The target is a helix-turn-helix protein from Parapedobacter.

Target sequence: MPKRIDAIIRTNLIKFRAAKRYPQRHIALVLSITQPSYNQMETGHTRISASQLYVLAKFYDVAVQLFYVEDAKLNDDYERLSEANKALQEQILNYQTITDFYIKRIKELESKGMRKRKKRRLPMGGRPPANGQR

Starting binder sequence: SEDEIVPPSEVEALAERLMDEEGLTEFNRAFVEMLMEMMKEDNGGQFIRRDVEDLEEVSEVLALAQQ

This is the structural model for those sequences.
Amino acid sequence: MPKRIDAIIRTNLIKFRAAKRYPQRHIALVLSITQPSYNQMETGHTRISASQLYVLAKFYDVAVQLFYVEDAKLNDDYERLSEANKALQEQILNYQTITDFYIKRIKELESKGMRKRKKRRLPMGGRPPANGQR
Amino acid sequence: SEDEIVPPSEVEALAERLMDEEGLTEFNRAFVEMLMEMMKEDNGGQFIRRDVEDLEEVSEVLALAQQ
Repeated sequence: MPKRIDAIIRTNLIKFRAAKRYPQRHIALVLSITQPSYNQMETGHTRISASQLYVLAKFYDVAVQLFYVEDAKLNDDYERLSEANKALQEQILNYQTITDFYIKRIKELESKGMRKRKKRRLPMGGRPPANGQR
Repeated sequence: SEDEIVPPSEVEALAERLMDEEGLTEFNRAFVEMLMEMMKEDNGGQFIRRDVEDLEEVSEVLALAQQ
């Protein structure tokens, strides 16, 4: 990871731990590493892997993406995409409902049309082709 | 090496693979693209091998987190 992204990750590591008021030793235990090793991750001397961030994401009950971006930018982008996705899903459902209604109505009209043609043809005896099959 | 500059064609192939790979939502693919842009900005428009490996690991983690 580039230095800027590593700095963002370190800031978020410190922020999440401080918000819960956990000592570094607690987080070290979650990652199955020593407290000095975890301290090196917070101070920038050792990189933290994506797999370790996944473990911490599950521990903190947060989306793993939150470690990689600044809070303001990530929060805005995440919410915009989530709301847009929800709105699109709602539009799809509405169109499916309307489409299902019109399909049923078309089938009803087709059945009435077929009934009129059959009724007219039945009194004539034979079965002439309706669509030029004659 | 990890500090080796990755050719632009290999970066484009990576982007296409990540965009077409099953197991990532559209949301997470957009997130990976955002990380790629941040990496480029930090490296003066170039990728190094270590960044590619880190990005692949992030993609795998996102796939696990989605299920």

All structures and outcomes are computed predictions, and none has been confirmed by experiment.

## Mutant 1

Arginine in place of Phe31 and isoleucine in place of Asp42, both in binder helix 2, are predicted to impair binding severely. No reliable complex emerges. Phe31 had packed against target Gln65 and Tyr68, and Asp42 against Pro2 and Arg4. Trading an aromatic ring for a charge may be costly.

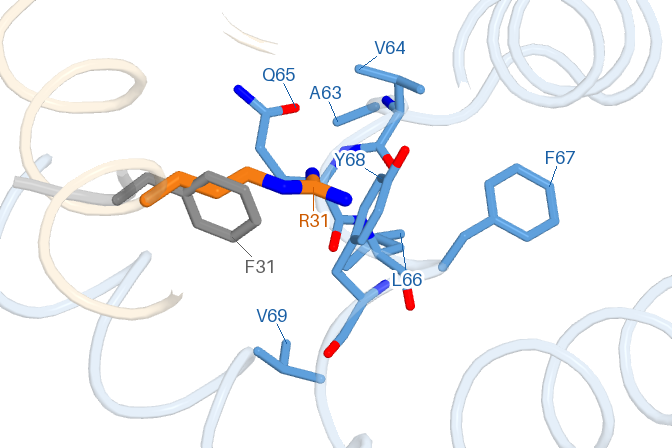
Arginine in place of Phe31, overlaid on the earlier pose near target Gln65 and Tyr68, with the old side chain gray, the new orange and the target blue. In every panel, a dashed line is a polar contact in that particular model; the discussion ignores those that don't recur across predictions.

## Mutant 2

With serine in place of Asp42, asparagine in place of Asp54 and lysine in place of Glu57, the binder comes out far behind in the prediction. Its placement is uncertain. In helix 3, Asp54 had formed a salt bridge with target Arg47, and Glu57 hydrogen bonds with Ser51. Removing three acids probably suits this basic surface poorly.

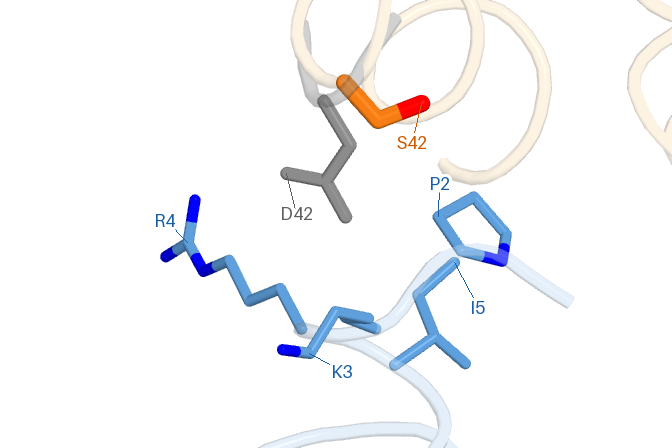
Serine in place of Asp42, overlaid on the earlier pose beside target Pro2 and Arg4.

## Mutant 3

Proline in place of Glu26 and glutamate in place of Asp42 are predicted to improve binding, giving a new running best. Position 26, early in helix 2, makes no stable contact. The longer Glu42 keeps target Pro2 and hydrogen-bonds to the Lys3 backbone, while binder Asp51 gains the Met1 backbone. These bonds may outweigh binder Glu41's lost salt bridge with Arg4.

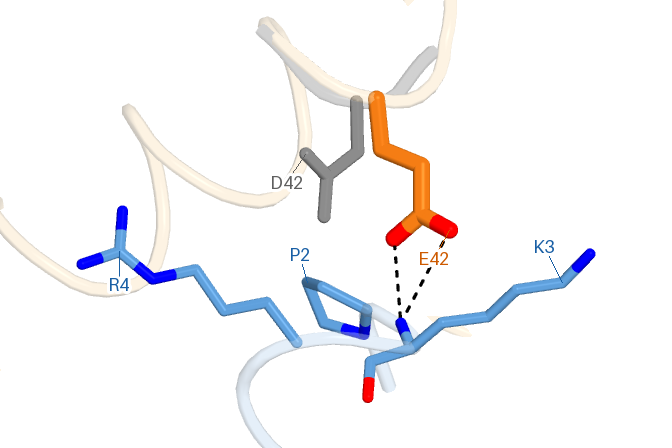
Glutamate in place of Asp42 near target Pro2, Lys3 and Arg4, with the old binder overlaid on the new pose.

## Mutant 4

Tryptophan in place of Phe27, valine in place of Met38 and isoleucine in place of Asp51 make a much poorer predicted binder. No dependable pose shows why. The original residues contacted target Gln65 and Tyr78, Arg4 and Ile5, and Met1, respectively. Isoleucine's side chain cannot reproduce Asp51's hydrogen bond.

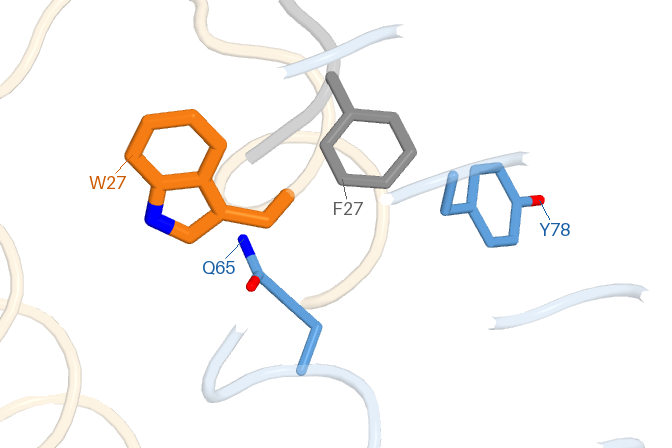
Tryptophan in place of Phe27, overlaid on the earlier pose by target Gln65 and Tyr78.

## Mutant 5

Predicted affinity is far lower with tryptophan in place of Phe27, aspartate in place of Glu42, aspartate in place of Leu62 and isoleucine in place of Leu64. The binder shifts. Trp27 and Asp62 hydrogen-bond to target Gln65, but binder Asn28 no longer does. Asp42 loses its packing on target Pro2 and Lys3, and Ile64 leaves Tyr54, suggesting that the new bonds cannot offset lost packing.

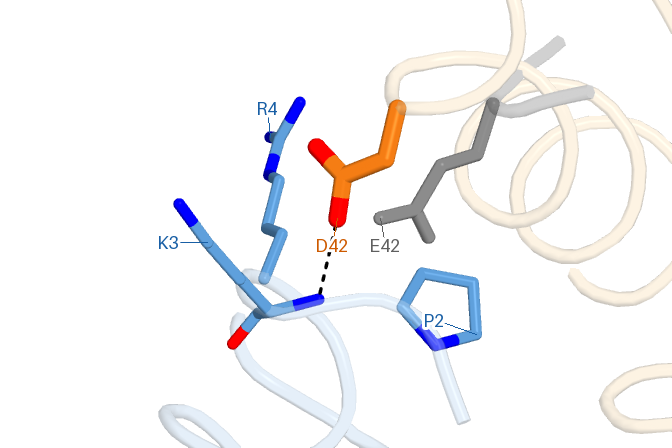
Aspartate in place of Glu42, beside target Pro2, Lys3 and Arg4.

## Mutant 6

Leucine in place of Met39 and glutamate in place of Asp51 are expected to reduce affinity sharply. Both original residues held target Met1. Branched Leu39 only grazes Ile5, and Glu51 trades Met1 for a salt bridge with Lys3. The weakened hold on the target's N-terminus is a likely cause.

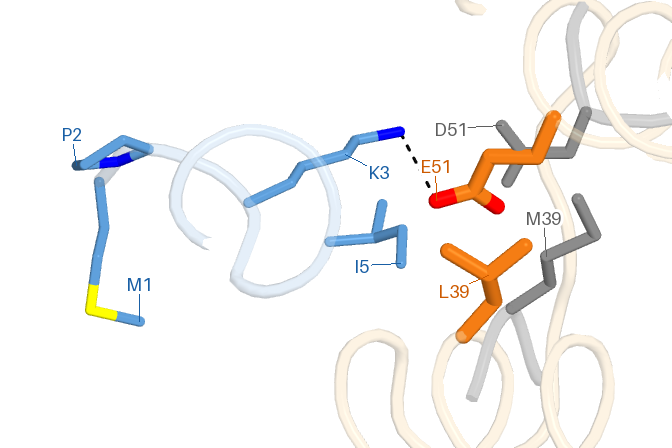
Leucine in place of Met39 and glutamate in place of Asp51, near target Met1, Pro2, Lys3 and Ile5.

## Mutant 7

Proline in place of Phe27, leucine in place of Arg50 and arginine in place of Leu62 leave the binder far behind in the prediction. The complex is too uncertain to interpret. Arg50 had only brushed target Met1 and Arg47, so losing the Phe27 and Leu62 packing around target Gln65 may matter more.

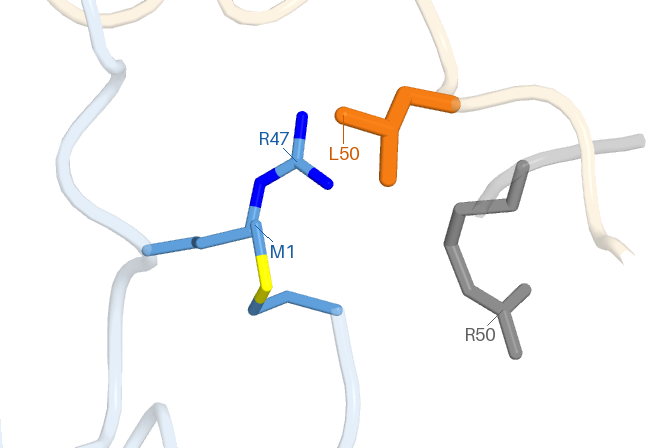
Leucine in place of Arg50, overlaid on the earlier pose near target Met1 and Arg47.

## Mutant 8

Tyrosine in place of Met38, proline in place of Glu57, leucine in place of Val61 and methionine in place of Leu62 are predicted to impair binding. Tyr38 hydrogen-bonds to target Asp77, Leu61 adds Leu53 and Tyr68, and Met62 adds Val64. Pro57, however, forfeits the hydrogen bonds to target Ser51 and may distort helix 3.

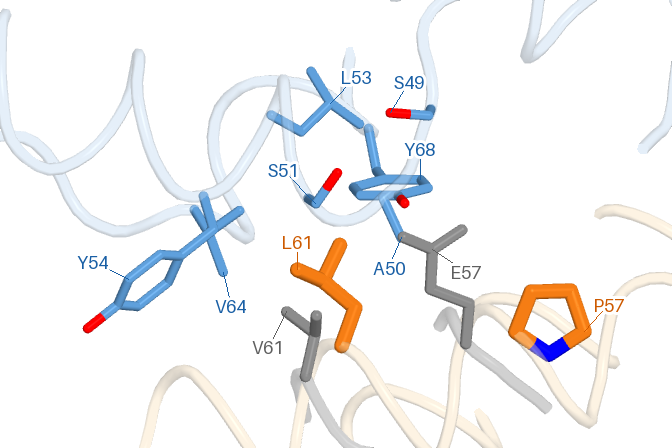
Leucine in place of Val61 and proline in place of Glu57, near target Ala50, Ser51, Leu53 and Tyr54.

## Mutant 9

Leucine in place of Glu22 in helix 1 and arginine in place of Glu37 in helix 2 yield a better predicted binder, which becomes the running best. Neither position steadily touches the target, and binder Asp51 loses target Met1, so the contacts do not explain the gain.

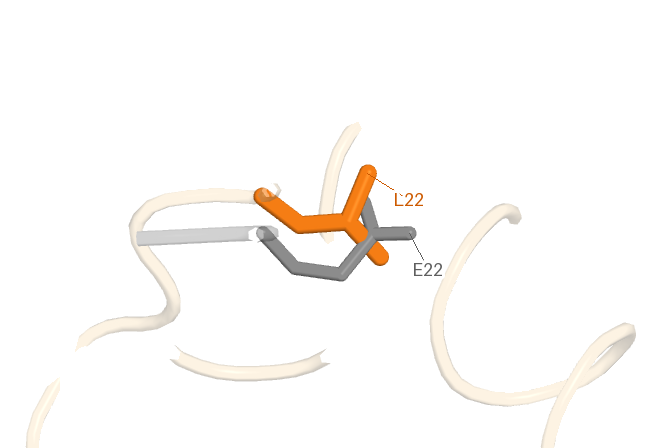
Leucine in place of Glu22, with no target residue close enough to draw.

## Mutant 10

Predicted affinity is lower with lysine in place of Met38 and serine in place of Ala65. Lys38 leaves target Arg4 and Ile5 for Leu74 and a salt bridge with Asp77, while Ser65, late in helix 3, moves from Tyr54 to Val64. The binder shifts and loses contacts with target Met1 and Pro2, which may explain the decline.

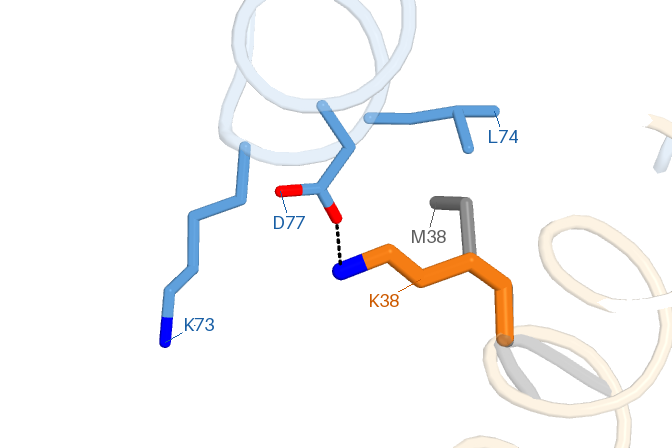
Lysine in place of Met38 near target Leu74 and Asp77, with the old binder overlaid on the new pose.

## Mutant 11

Histidine in place of Phe31, aspartate in place of Glu42 and phenylalanine in place of Leu62 are expected to reduce affinity greatly. The smaller, more polar His31 loses target Tyr68, and Asp42 stops packing on Lys3. Phe62 spreads across target Val64, Gln65 and Tyr68, apparently without compensating.

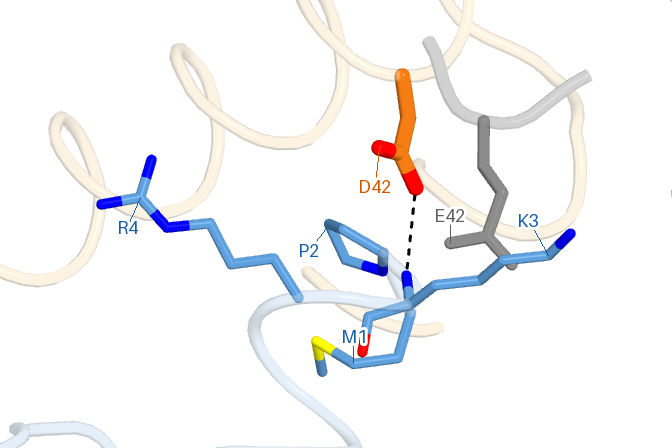
Aspartate in place of Glu42, next to target Pro2, Lys3 and Arg4.

## Mutant 12

With asparagine in place of Thr25, isoleucine in place of Ser59 and serine in place of Ala65, the mutant comes out ahead in the prediction. It becomes the running best. Loop residue 25 and helix 3 residue 59 lack stable contacts, and small Ser65 retains target Tyr54. Binder Asp51 regains target Met1, possibly an indirect benefit.

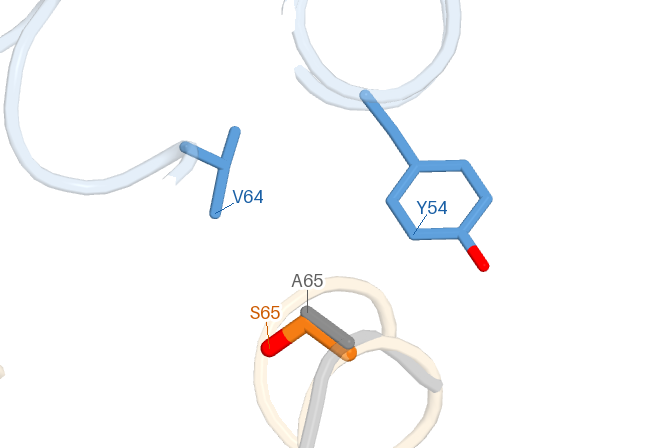
Serine in place of Ala65 near target Tyr54 and Val64, with the old binder overlaid on the new pose.

## Mutant 13

Valine in place of Ala30, tryptophan in place of Leu35, tyrosine in place of Met38 and aspartate in place of Glu42 give a far poorer predicted binder. Val30 makes no stable contact, Trp35 packs on target Ile5 and Tyr68, and Tyr38 keeps Arg4 and Ile5. Asp42 loses target Pro2 and Lys3, bonding to the Arg4 backbone instead, and binder Met39 loses Met1. The added bulk may displace the target's N-terminus.

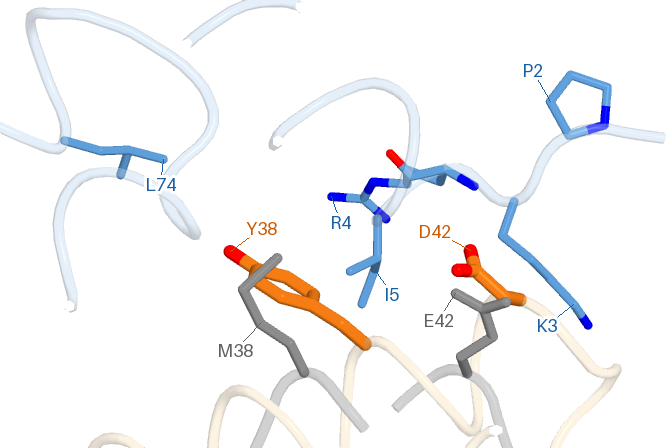
Tyrosine in place of Met38 and aspartate in place of Glu42, near target Pro2, Arg4 and Ile5.

## Mutant 14

Valine in place of Phe27, leucine in place of Glu57, tyrosine in place of Val58 and histidine in place of Leu62 are predicted to impair binding heavily. The pose moves. Tyr58 hydrogen-bonds to target Gln65, but Val27 and His62 leave that residue. Nonpolar Leu57 loses the hydrogen bonds to target Ala50 and Ser51, and binder Met39 releases Met1 and Pro2. The larger tyrosine may force this rearrangement.

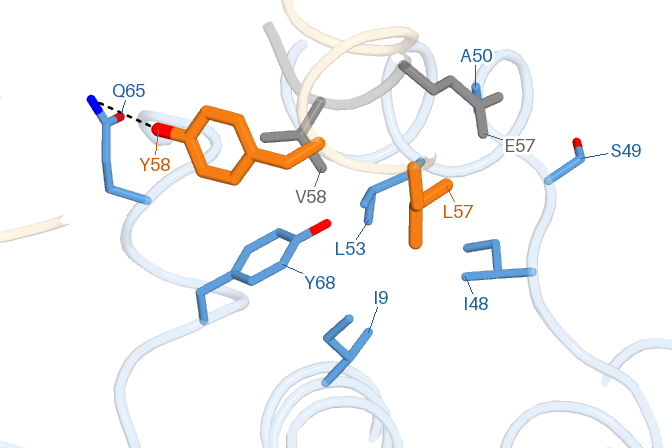
Leucine in place of Glu57 and tyrosine in place of Val58, near target Ala50, Leu53, Gln65 and Tyr68.

## Mutant 15

Leucine in place of Glu2, tryptophan in place of Met34, lysine in place of Met38 and tyrosine in place of Lys40 are expected to enhance affinity. This mutant becomes the running best. Leu2 and Tyr40 make no stable contacts. In helix 2, Trp34 packs on target Tyr68, where methionine only grazed Val69. Glu42 exchanges target Lys3 for a salt bridge with Arg4. These gains plausibly outweigh repulsion between Lys38 and that arginine.

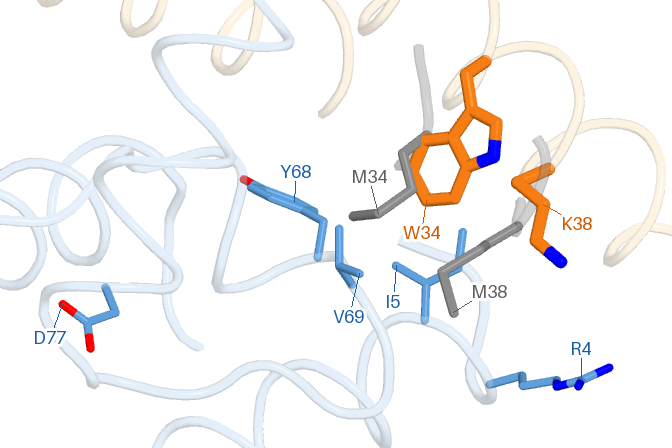
Lysine in place of Met38 and tryptophan in place of Met34, near target Arg4, Ile5 and Tyr68.

## Mutant 16

Predicted affinity is lower with tryptophan in place of Phe31, tyrosine in place of Asn43 and aspartate in place of Glu57. Trp31 keeps target Gln65 and Tyr68, but binder Trp34 loses Tyr68, perhaps through crowding. Tyr43 packs on target Pro2, while Asp57 seems too short to keep the hydrogen bonds to Ser51.

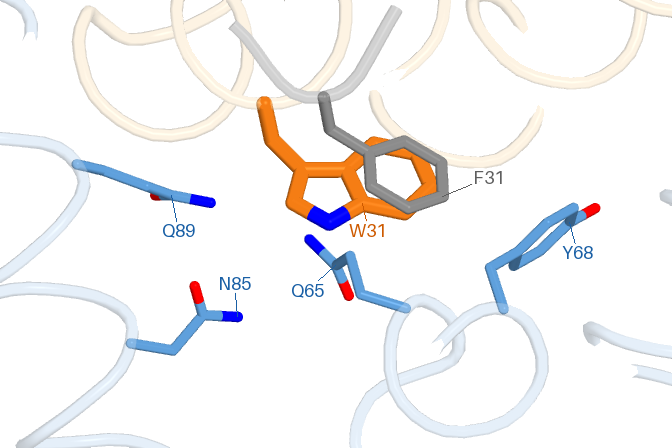
Tryptophan in place of Phe31, beside target Gln65 and Tyr68.

## Mutant 17

Tyrosine in place of Phe31, leucine in place of Met39, phenylalanine in place of Leu62 and methionine in place of Leu64 come out far behind in the prediction. The binder docks differently. Tyr31 leaves target Gln65 and hydrogen-bonds to the Tyr68 and Glu70 backbone, and Leu39 abandons Met1 and Pro2 for Arg4. Phe62 adds Tyr68 and Met64 retains Tyr54, apparently too little to compensate.

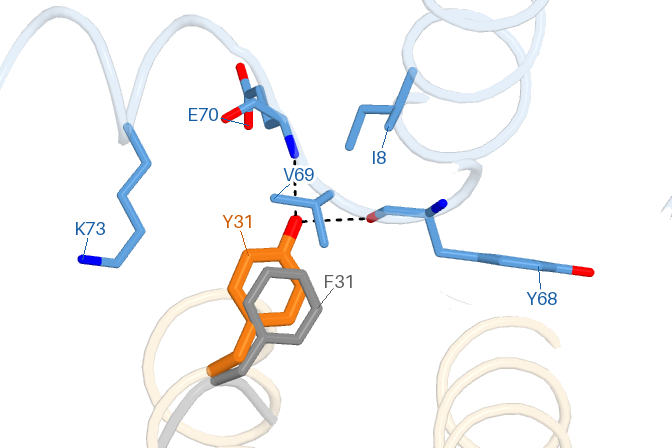
Tyrosine in place of Phe31 near target Tyr68, Val69, Glu70 and Lys73, with the old binder overlaid on the new pose.

## Final design

The overall best is mutant 15, which also carries the swaps of mutants 3, 9 and 12. It is a much better predicted binder than the starting design, with a confidently modelled interface.

Final sequence: SLDEIVPPSEVEALAERLMDELGLNPFNRAFVEWLMRKMYEENGGQFIRRDVEDLEEVIEVLALSQQ

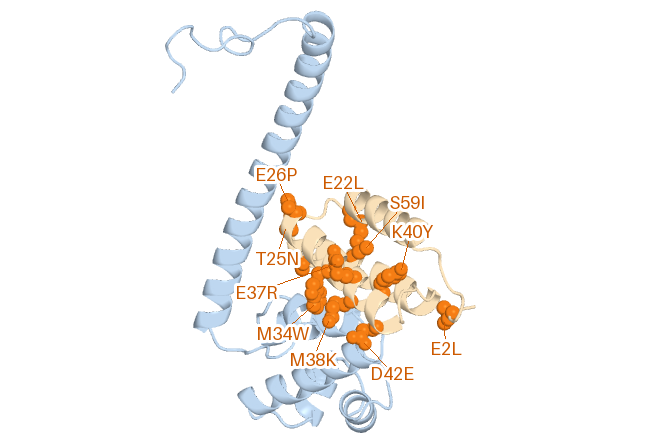
The final complex, with the target pale blue, the binder pale orange and side chains that differ from the start as orange spheres.

## What the target wants

Every mutant combines swaps, so individual preferences are inferences. Around target Gln65 and Tyr68, the predictions favor binder Phe31 and Trp34 for aromatic packing, Asn28 for a hydrogen bond, and aliphatic Val58 and Leu62. Target Tyr54 suits nonpolar Val61 and Leu64, with a small residue at 65.

At the target's N-terminus, they favor flexible Met39 against Met1 and Pro2, with Asp51 and Asp54 bonding to the Met1 backbone. Acids carry the other main polar contacts: Glu42 with target Arg4, Asp54 with Arg47, and Glu57 with Ser51.

The predictions argue against replacing Phe31, Met39 or Leu62, shortening Glu42 or Glu57, and adding bulk or new bonds at the expense of the hold on target Met1, Pro2 and Ser51.